# Reshaping a nanobody against phosphoglycerate mutase

The surface this nanobody covers is mostly one helix, with the end of another helix and a loop alongside it. It belongs to a glycolytic enzyme, the 2,3-diphosphoglycerate-dependent phosphoglycerate mutase from Actinomycetota.

Target: MSLPVENSIVLIRHGETEWSRSGQHTGTTDLPLLPEGEACARRAGDLLQEMNFVAAYSSPMLRARHTAELAGLTDVRIAPELREWDYGGYEGLTTPQIRELTGDPTWEIFKDGTVPGKTPGESVWDVAARVSHVLAEVTPMLDEGNVALVAHGHSLRILTSVFLQMSPRFGMRLLLAPGAVSMLGFHHGQPAIQVWNRQTYAD

Starting nanobody: EVQLVESGGGLVQPGGSLRLSCVGSGRSLSLNVMGWYRQAPGQEPEFLARIIFLSLTDYADSVKGRFTISRDLAKSTVYLQMDYLKPEDTAVYYCNAELPRRRKDAWGQGTQVTVSS

Structure prediction before any mutation:
């Protein structure tokens, strides 16, 4: 099944890692893809094969760079702004663990944010501001072709919310699976989602 | 090179309004994150507001509801509308532009706002 041929910002969430499988918040920790995550990245590439890319960007993290390679993207530029949310003191914890730690059974990252730890952590608005720099750079390129962005679950959901001119917290409503492909563009001059969370499955 | 020039500061009575302008020159700034900060004597700079991408706005709690940031993309200009001004709003107000992959943000020279009865 082919994706649309329109000029789009094409988003690829990296393939599965040990911590994405377990639900552990993975910000600054530089984990590799699982074998299943590598396979998923190659299948994401199949979704892209008929598209003309004028540029490709990746988060600096190994899991994103490796996904970009396996998806068949070439001349990939590193964009530090695409790195995952810095979870600060919540790095490596699952949501249930954080809920127990804070005593708040409704705790949620988009609502409640982060606390400092080995790294300072970021607000959702901090992430929104930095990913917007990538949007500003790549949006004009759509006059010439598609642009690929390979990054992470939360950073891409926040990037999408910013593109749509919604609160960054709207990202909590946007589910994005490992290895999924999404497409952003303009319709009648308005930012819009053209394809969201397109997945492939192993045969 | 990016240069930012603020204007619109001045003396105003409590409860009054001012509109600050920040005009950018040099490189295009149309989609850059742009914002306003202020600094009173002897204090650290305080974030007030920023406009992200096309029109997404983020405000510090201290000014939410009283200050409004906006942008005119065609004029490379960012505005700060300040309503219901209080004496504690007295400060030098600075315009800021974030420059991707660059060394430092761009900053204006500042414009004085004084709120006194």
């Amino acid at each position: 099944m082919s994706l649309p041929v329109e000029n789009s910002i094409v988003l690829i969430r990296h393939g599965e890692t040990e911590w994405s499988r377990s639900g552990q918040h993975t910000g600054t920790t530089d984990l590799p893809l699982l074998p299943e995550g590598e396979a998923c990245a190659r299948r994401a590439g199949d979704l892209l094969q008929e598209m003309n890319f004028v540029a490709a960007y990746s988060s600096p993290m190994l899991r994103a760079r490796h996904t970009a390679e396996l998806a068949g993207l070439t001349d990939v530029r590193i964009a530090p702004e695409l790195r995952e949310w810095d979870y600060g003191g919540y790095e490596g914890l699952t949501t249930p663990q954080i809920r127990e730690l804070t005593g708040d059974p409704t705790w949620e990252i988009f609502k409640d944010g982060t606390v400092p730890g080995k790294t300072p952590g970021e607000s959702v608005w901090d992430v929104a501001a930095r990913v917007s720099h990538v949007l500003a750079e790549v949006t004009p390129m759509l006059d010439e072709g598609n642009v690929a962005l390979v990054a992470h679950g939360h950073s891409l959901r926040i990037l999408t919310s910013v593109f749509l001119q919604m609160s960054p917290r709207f990202g909590m409503r946007l589910l994005l699976a490992p290895g999924a492909v999404s497409m952003l563009g303009f319709h009648h001059g308005q930012p819009a989602i053209q394809v969201w969370n397109r997945q492939t499955y192993a045969d | 090179e990016v240069q930012l020039v603020e204007s619109g500061g001045g003396l105003v009575q409590p409860g009054g309004s001012l509109r600050l302008s920040c005009v950018g020159s040099g490189r295009s700034l149309s989609l850059n994150v742009m914002g306003w900060y202020r600094q009173a004597p002897g204090q650290e700079p305080e974030f007030l507001a920023r406009i992200i991408f096309l029109s997404l706005t983020d405000y510090a709690d201290s000014v939410k509801g009283r200050f409004t940031i906006s942008r005119d993309l065609a004029k490379s200009t960012v505005y700060l509308q300040m309503d219901y001004l209080k004496p504690e709003d007295t400060a030098v107000y600075y315009c800021n532009a974030e420059l991707p992959r660059r060394r430092k943000d761009a900053w204006g020279q500042g414009t004085q706002v004084t709120v006194s009865s």

Residues are numbered sequentially along each chain, not by an antibody scheme. All structures and effects here are computed, and none has been measured in a laboratory.

At the start, the binder's CDR1 touches target A129 and A136. CDR2 stretches from target W125 to Q165, and CDR3 meets target H133 and E137. Every swap is made in the binder, and each variant is compared with the baseline, the best design so far.

## R102G

R102G is predicted to stabilize the complex and becomes the baseline. Neither side chain at this CDR3 position holds a steady target contact, so the effect is probably indirect. CDR1 rearranges: binder L29 replaces L31 against target A136, and binder N32 gains hydrogen bonds to target S132.

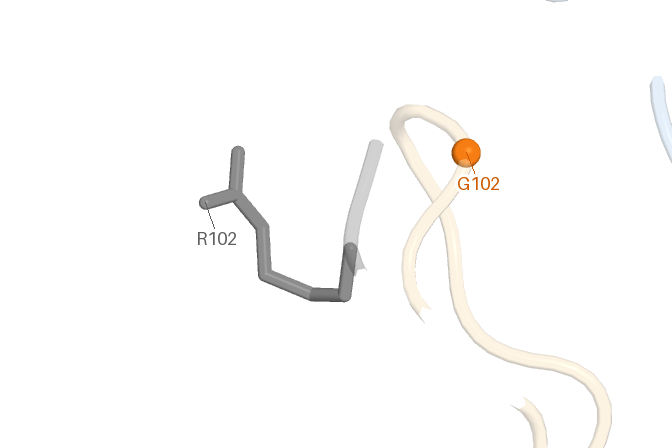
R102G, with the old binder laid onto the new pose and no target residue near enough to draw; close-ups show old side chains in gray, new ones in orange and target residues in blue. Throughout, dashed lines are the polar contacts of just the one model drawn; the text follows the consensus of the predictions, so the two can differ.

## L31Y

The L31Y swap is predicted to destabilize the complex. The CDR1 leucine has no steady contact, whereas tyrosine reaches target A136 and P140. However, binder L29 leaves A136 and binder N32 loses its bonds to target S132, suggesting that the new contacts displace more useful ones.

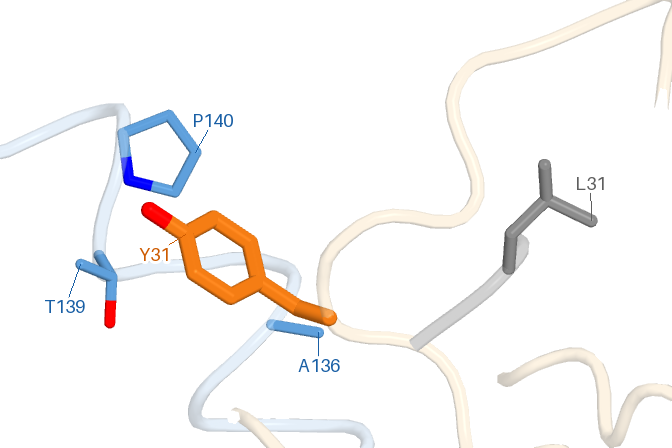
L31Y near target A136, T139 and P140, with the old binder laid onto the new pose.

## N32A

With N32A, the prediction is a less stable complex. The CDR1 asparagine hydrogen-bonds to target S132 and H133 and rests against A136. Alanine's methyl group cannot make those bonds and keeps no steady contact.

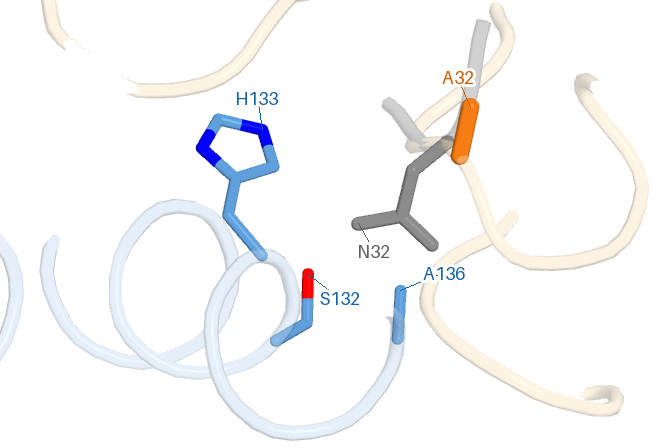
N32A beside target S132, H133 and A136.

## D58V

D58V is predicted to destabilize the complex strongly. Both side chains at this CDR2 position lie against target W125, so the local contact does not explain the drop. Valine removes a negative charge, and in CDR1 binder N32 loses its bonds to target S132.

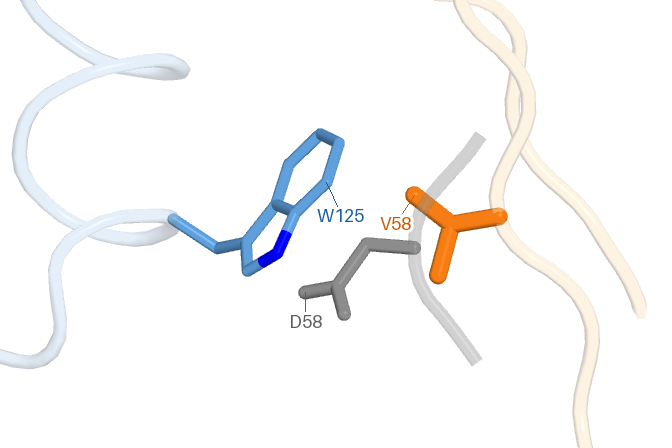
D58V beside target W125.

## L99H

In CDR3, L99H is predicted to destabilize the complex. Leucine and histidine both merely graze target H133. Binder R101 gains a salt bridge to target E81, but binder E98 loses a backbone hydrogen bond to H133, hinting at an unfavorable shift of the loop.

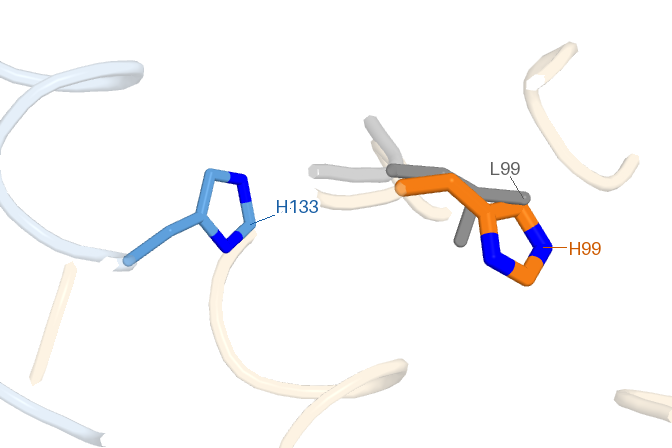
L99H beside target H133.

## D58G

A large loss of stability is predicted for D58G. Without a side chain, the position only brushes target W125, and binder N32 again loses its bonds to target S132. Since valine keeps the W125 contact and also fares badly, the missing carboxylate may matter more than the missing bulk.

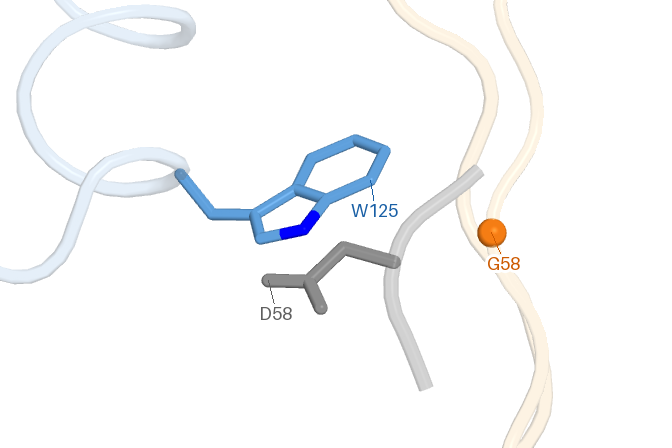
D58G beside target W125.

## L54M

L54M leaves predicted stability essentially unchanged and is not kept. Methionine lies against target Q165 just as leucine does, so this CDR2 position seems to accept either nonpolar chain.

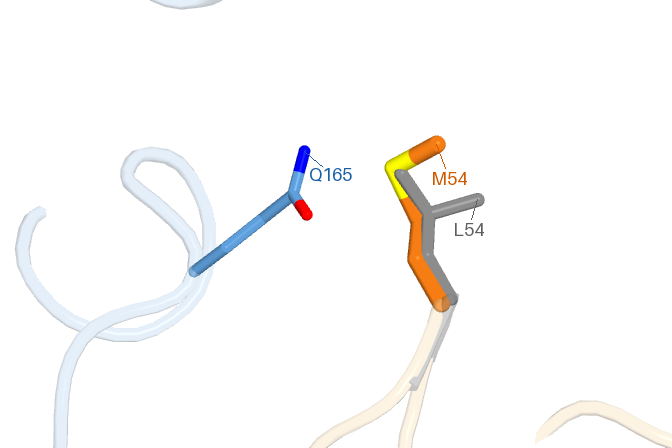
L54M beside target Q165.

## N32Q

The N32Q variant is predicted to destabilize the complex. Glutamine retains the amide but loses the hydrogen bonds to target S132 and H133, only skimming the latter. Its extra methylene probably puts the amide out of register.

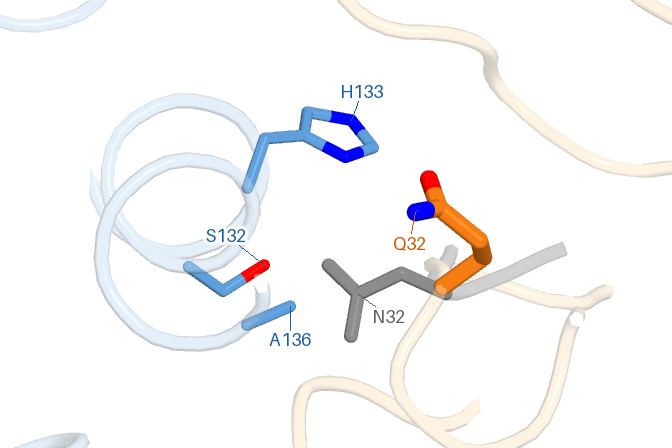
N32Q beside target S132, H133 and A136.

## N32S

N32S lowers the predicted stability of the complex. Serine can form hydrogen bonds, yet it finds no steady target partner here. Together with alanine and glutamine, this suggests that asparagine supplies both the reach and the polar groups that suit target S132 and H133.

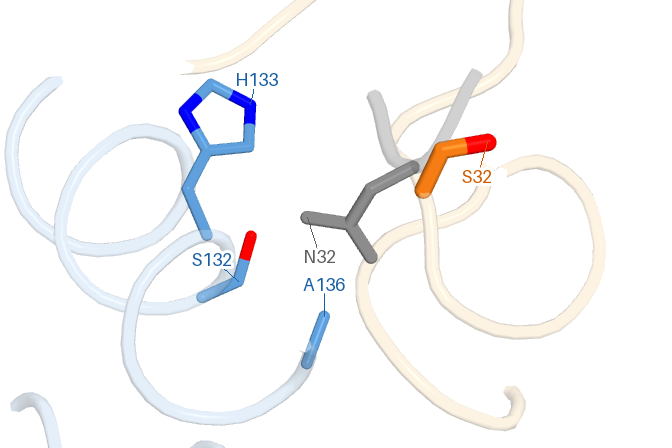
N32S beside target S132, H133 and A136.

## I52Q/R101F/G102L

Together, I52Q/R101F/G102L are predicted to destabilize the complex severely. No reliable binding arrangement emerges, so the new contacts are unknown. The swaps put a polar amide where isoleucine meets target W125 and A129, remove the arginine that pairs with target E137, and replace the flexible glycine. Their effects cannot be separated.

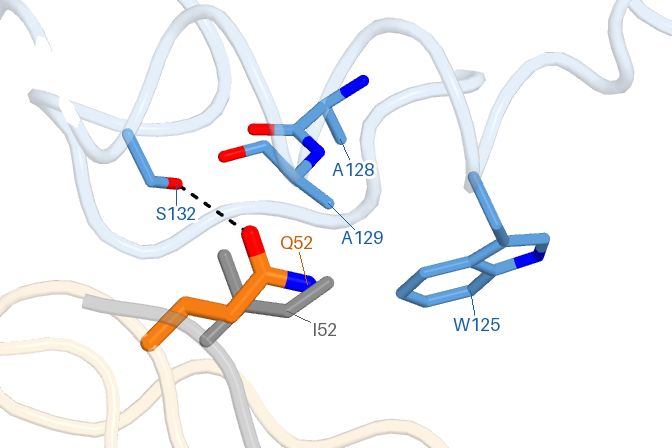
I52Q near target W125, A128, A129 and S132.

## I52V/S55N/R101E

For I52V/S55N/R101E, predicted stability stays about level, and the baseline stands. The smaller valine keeps target W125 but loses A129, while asparagine 55 bonds to target Q165 through a backbone interaction. Reversing the charge at binder position 101 trades a salt bridge to target E137 for one to R83 and removes a close approach to the positive R77. This mixed patch offers partners for either charge, though gains and losses among the swaps may cancel.

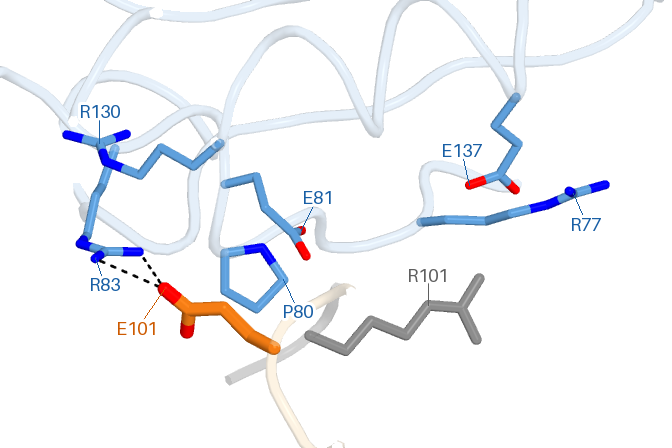
R101E among target R77, P80, E81, R83, R130 and E137.

## N32Y/V33I/L54R

N32Y/V33I/L54R is predicted to destabilize the complex greatly. Isoleucine preserves valine's contacts with target A129 and H133, and arginine keeps target Q165 while reaching F186. Tyrosine has no steady contact in place of asparagine's hydrogen bonds. The single swaps at position 32 make it a likely contributor, but this variant does not isolate it.

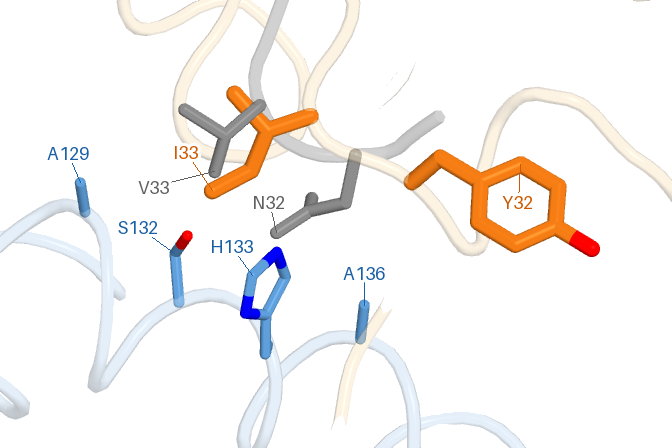
V33I and N32Y near target A129, S132, H133 and A136.

## V33T

The complex is predicted to be less stable with V33T. Threonine resembles valine in shape, and its hydroxyl bonds to target S132. But the CDR1 valine's contacts with target A129 and H133 disappear, as do binder N32's bonds to S132. The hydroxyl may be competing for its neighbor's partner.

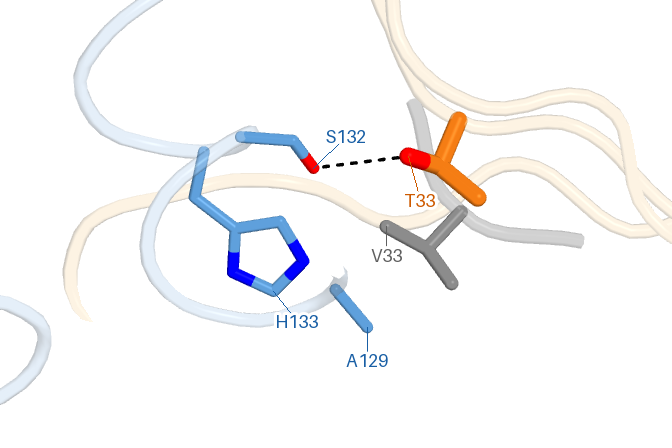
V33T beside target A129, S132 and H133.

## F53V

F53V is predicted to destabilize the complex sharply. The CDR2 phenylalanine sits among target S132, L135, A136 and V162, and with valine the binder cannot be placed with confidence. A short, branched chain probably leaves this largely nonpolar site unfilled.

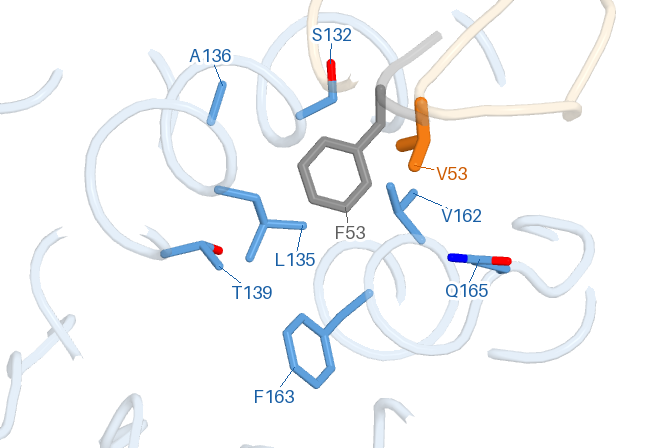
F53V near target S132, L135, A136, T139, V162, F163 and Q165.

## D58E

D58E is predicted to stabilize the complex and joins R102G in the baseline. Glutamate still lies against target W125, while binder F53 gains contact with target F163 and binder L56 with target P168. Those gains also appear with D58G, so they cannot explain the result alone. Keeping the charge on a longer chain may help, although no salt bridge to the target is seen.

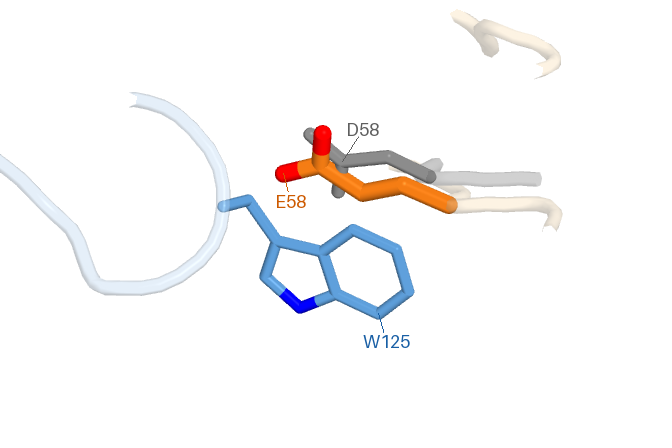
D58E beside target W125.

## N32Y/I52L/P100G

The combination N32Y/I52L/P100G brings a steep fall in predicted stability. No dependable model of the complex results. It removes the asparagine bonded to target S132 and H133, reshapes the side chain against W125 and A129, and exchanges the rigid proline on H133 for flexible glycine. No single swap can be blamed.

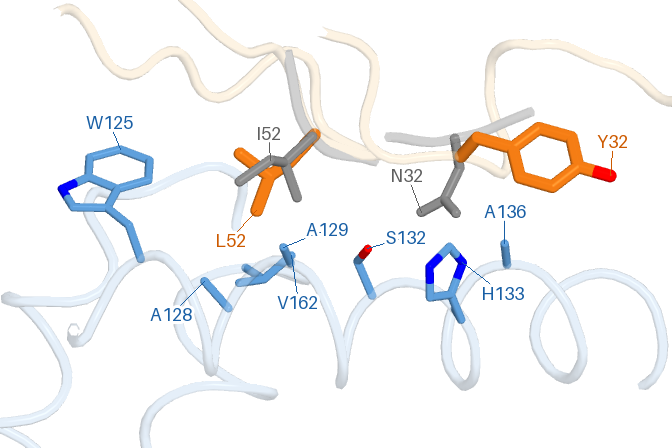
N32Y and I52L, with the variant laid onto the earlier design's pose, near target W125, A128, A129, S132, H133, A136 and V162.

## S55T/E58P/P100D

S55T/E58P/P100D is predicted to destabilize the complex heavily. Threonine loses serine's hydrogen bond to target Q165. Proline 58 still touches target W125 but lacks the carboxylate. Aspartate 100 stays on target H133 while bringing negative charge near E81 and E137, and binder N32 loses its hydrogen bonds. Any of these changes could contribute.

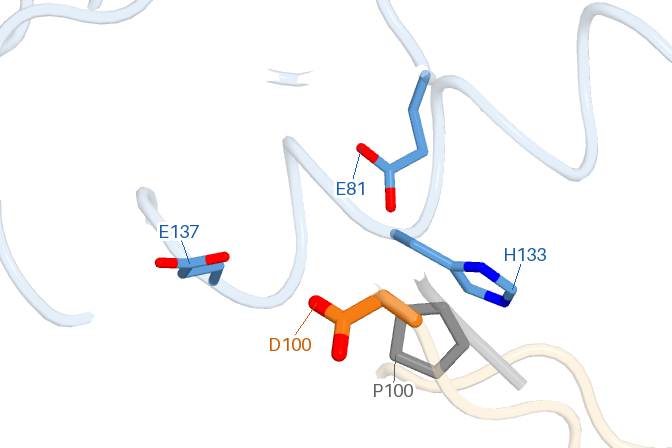
P100D near target E81, H133 and E137.

## I52L/F53Y/L99Q

I52L/F53Y/L99Q is predicted to stabilize the complex, and all three swaps are kept. Leucine 52 adds target A128 to the contacts with W125 and A129. Tyrosine preserves the ring's nonpolar contacts, hydrogen-bonds to target T139, and makes backbone hydrogen bonds with S132 and Q165. Glutamine 99, like leucine, hardly meets target H133.

Binder S55 and L56 also gain backbone bonds to Q165, while binder N32 loses its bonds to S132 and H133. A richer CDR2 interface plausibly outweighs that loss, but the credit belongs to the swaps as a group.

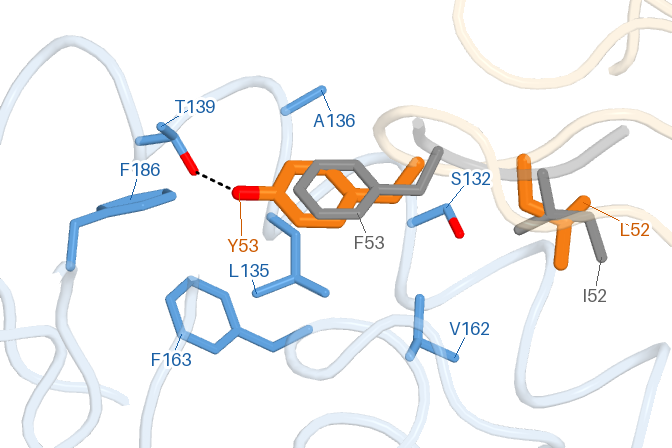
F53Y and I52L near target S132, L135, A136, T139, V162, F163 and F186.

## The resulting design

The best design carries I52L/F53Y/D58E/L99Q/R102G. It is predicted to form a far more stable complex than the starting nanobody, with a confidently modelled interface.

Final nanobody: EVQLVESGGGLVQPGGSLRLSCVGSGRSLSLNVMGWYRQAPGQEPEFLARILYLSLTEYADSVKGRFTISRDLAKSTVYLQMDYLKPEDTAVYYCNAEQPRGRKDAWGQGTQVTVSS

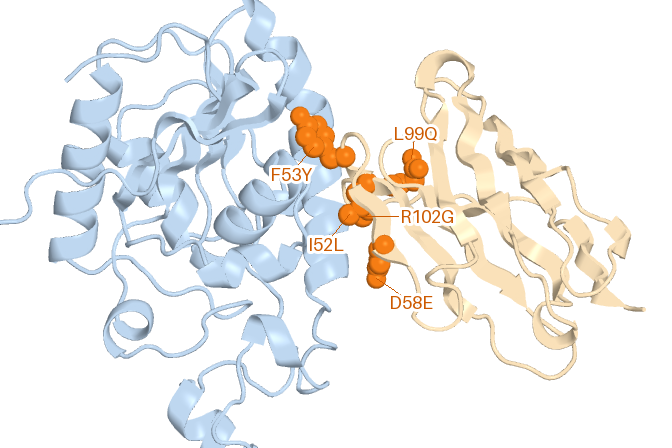
The whole final complex, with the target pale blue, the binder pale orange and side chains that differ from the start as orange spheres.

## What this target wants from a binder

The predictions favor an interface carried by CDR2. Binder position 53 suits an aromatic ring against target L135, A136, V162 and F163, with tyrosine also able to bond to T139. Nonpolar chains at 52 and 56 cover target W125, and a small polar residue at 55 engages Q165. Position 58 favors an acid, glutamate over aspartate.

In CDR1, the predictions favor valine over threonine at 33 and asparagine at 32, although the final model keeps only asparagine's contact with target A136. In CDR3, glycine is preferred to arginine at 102, apparently for indirect reasons.

The swaps to avoid are those that shrink the ring at 53, remove the acid at 58, or place tyrosine at 31 or histidine at 99. An acid at 100, near target E81 and E137, is also suspect, though it appears only in combination with other swaps.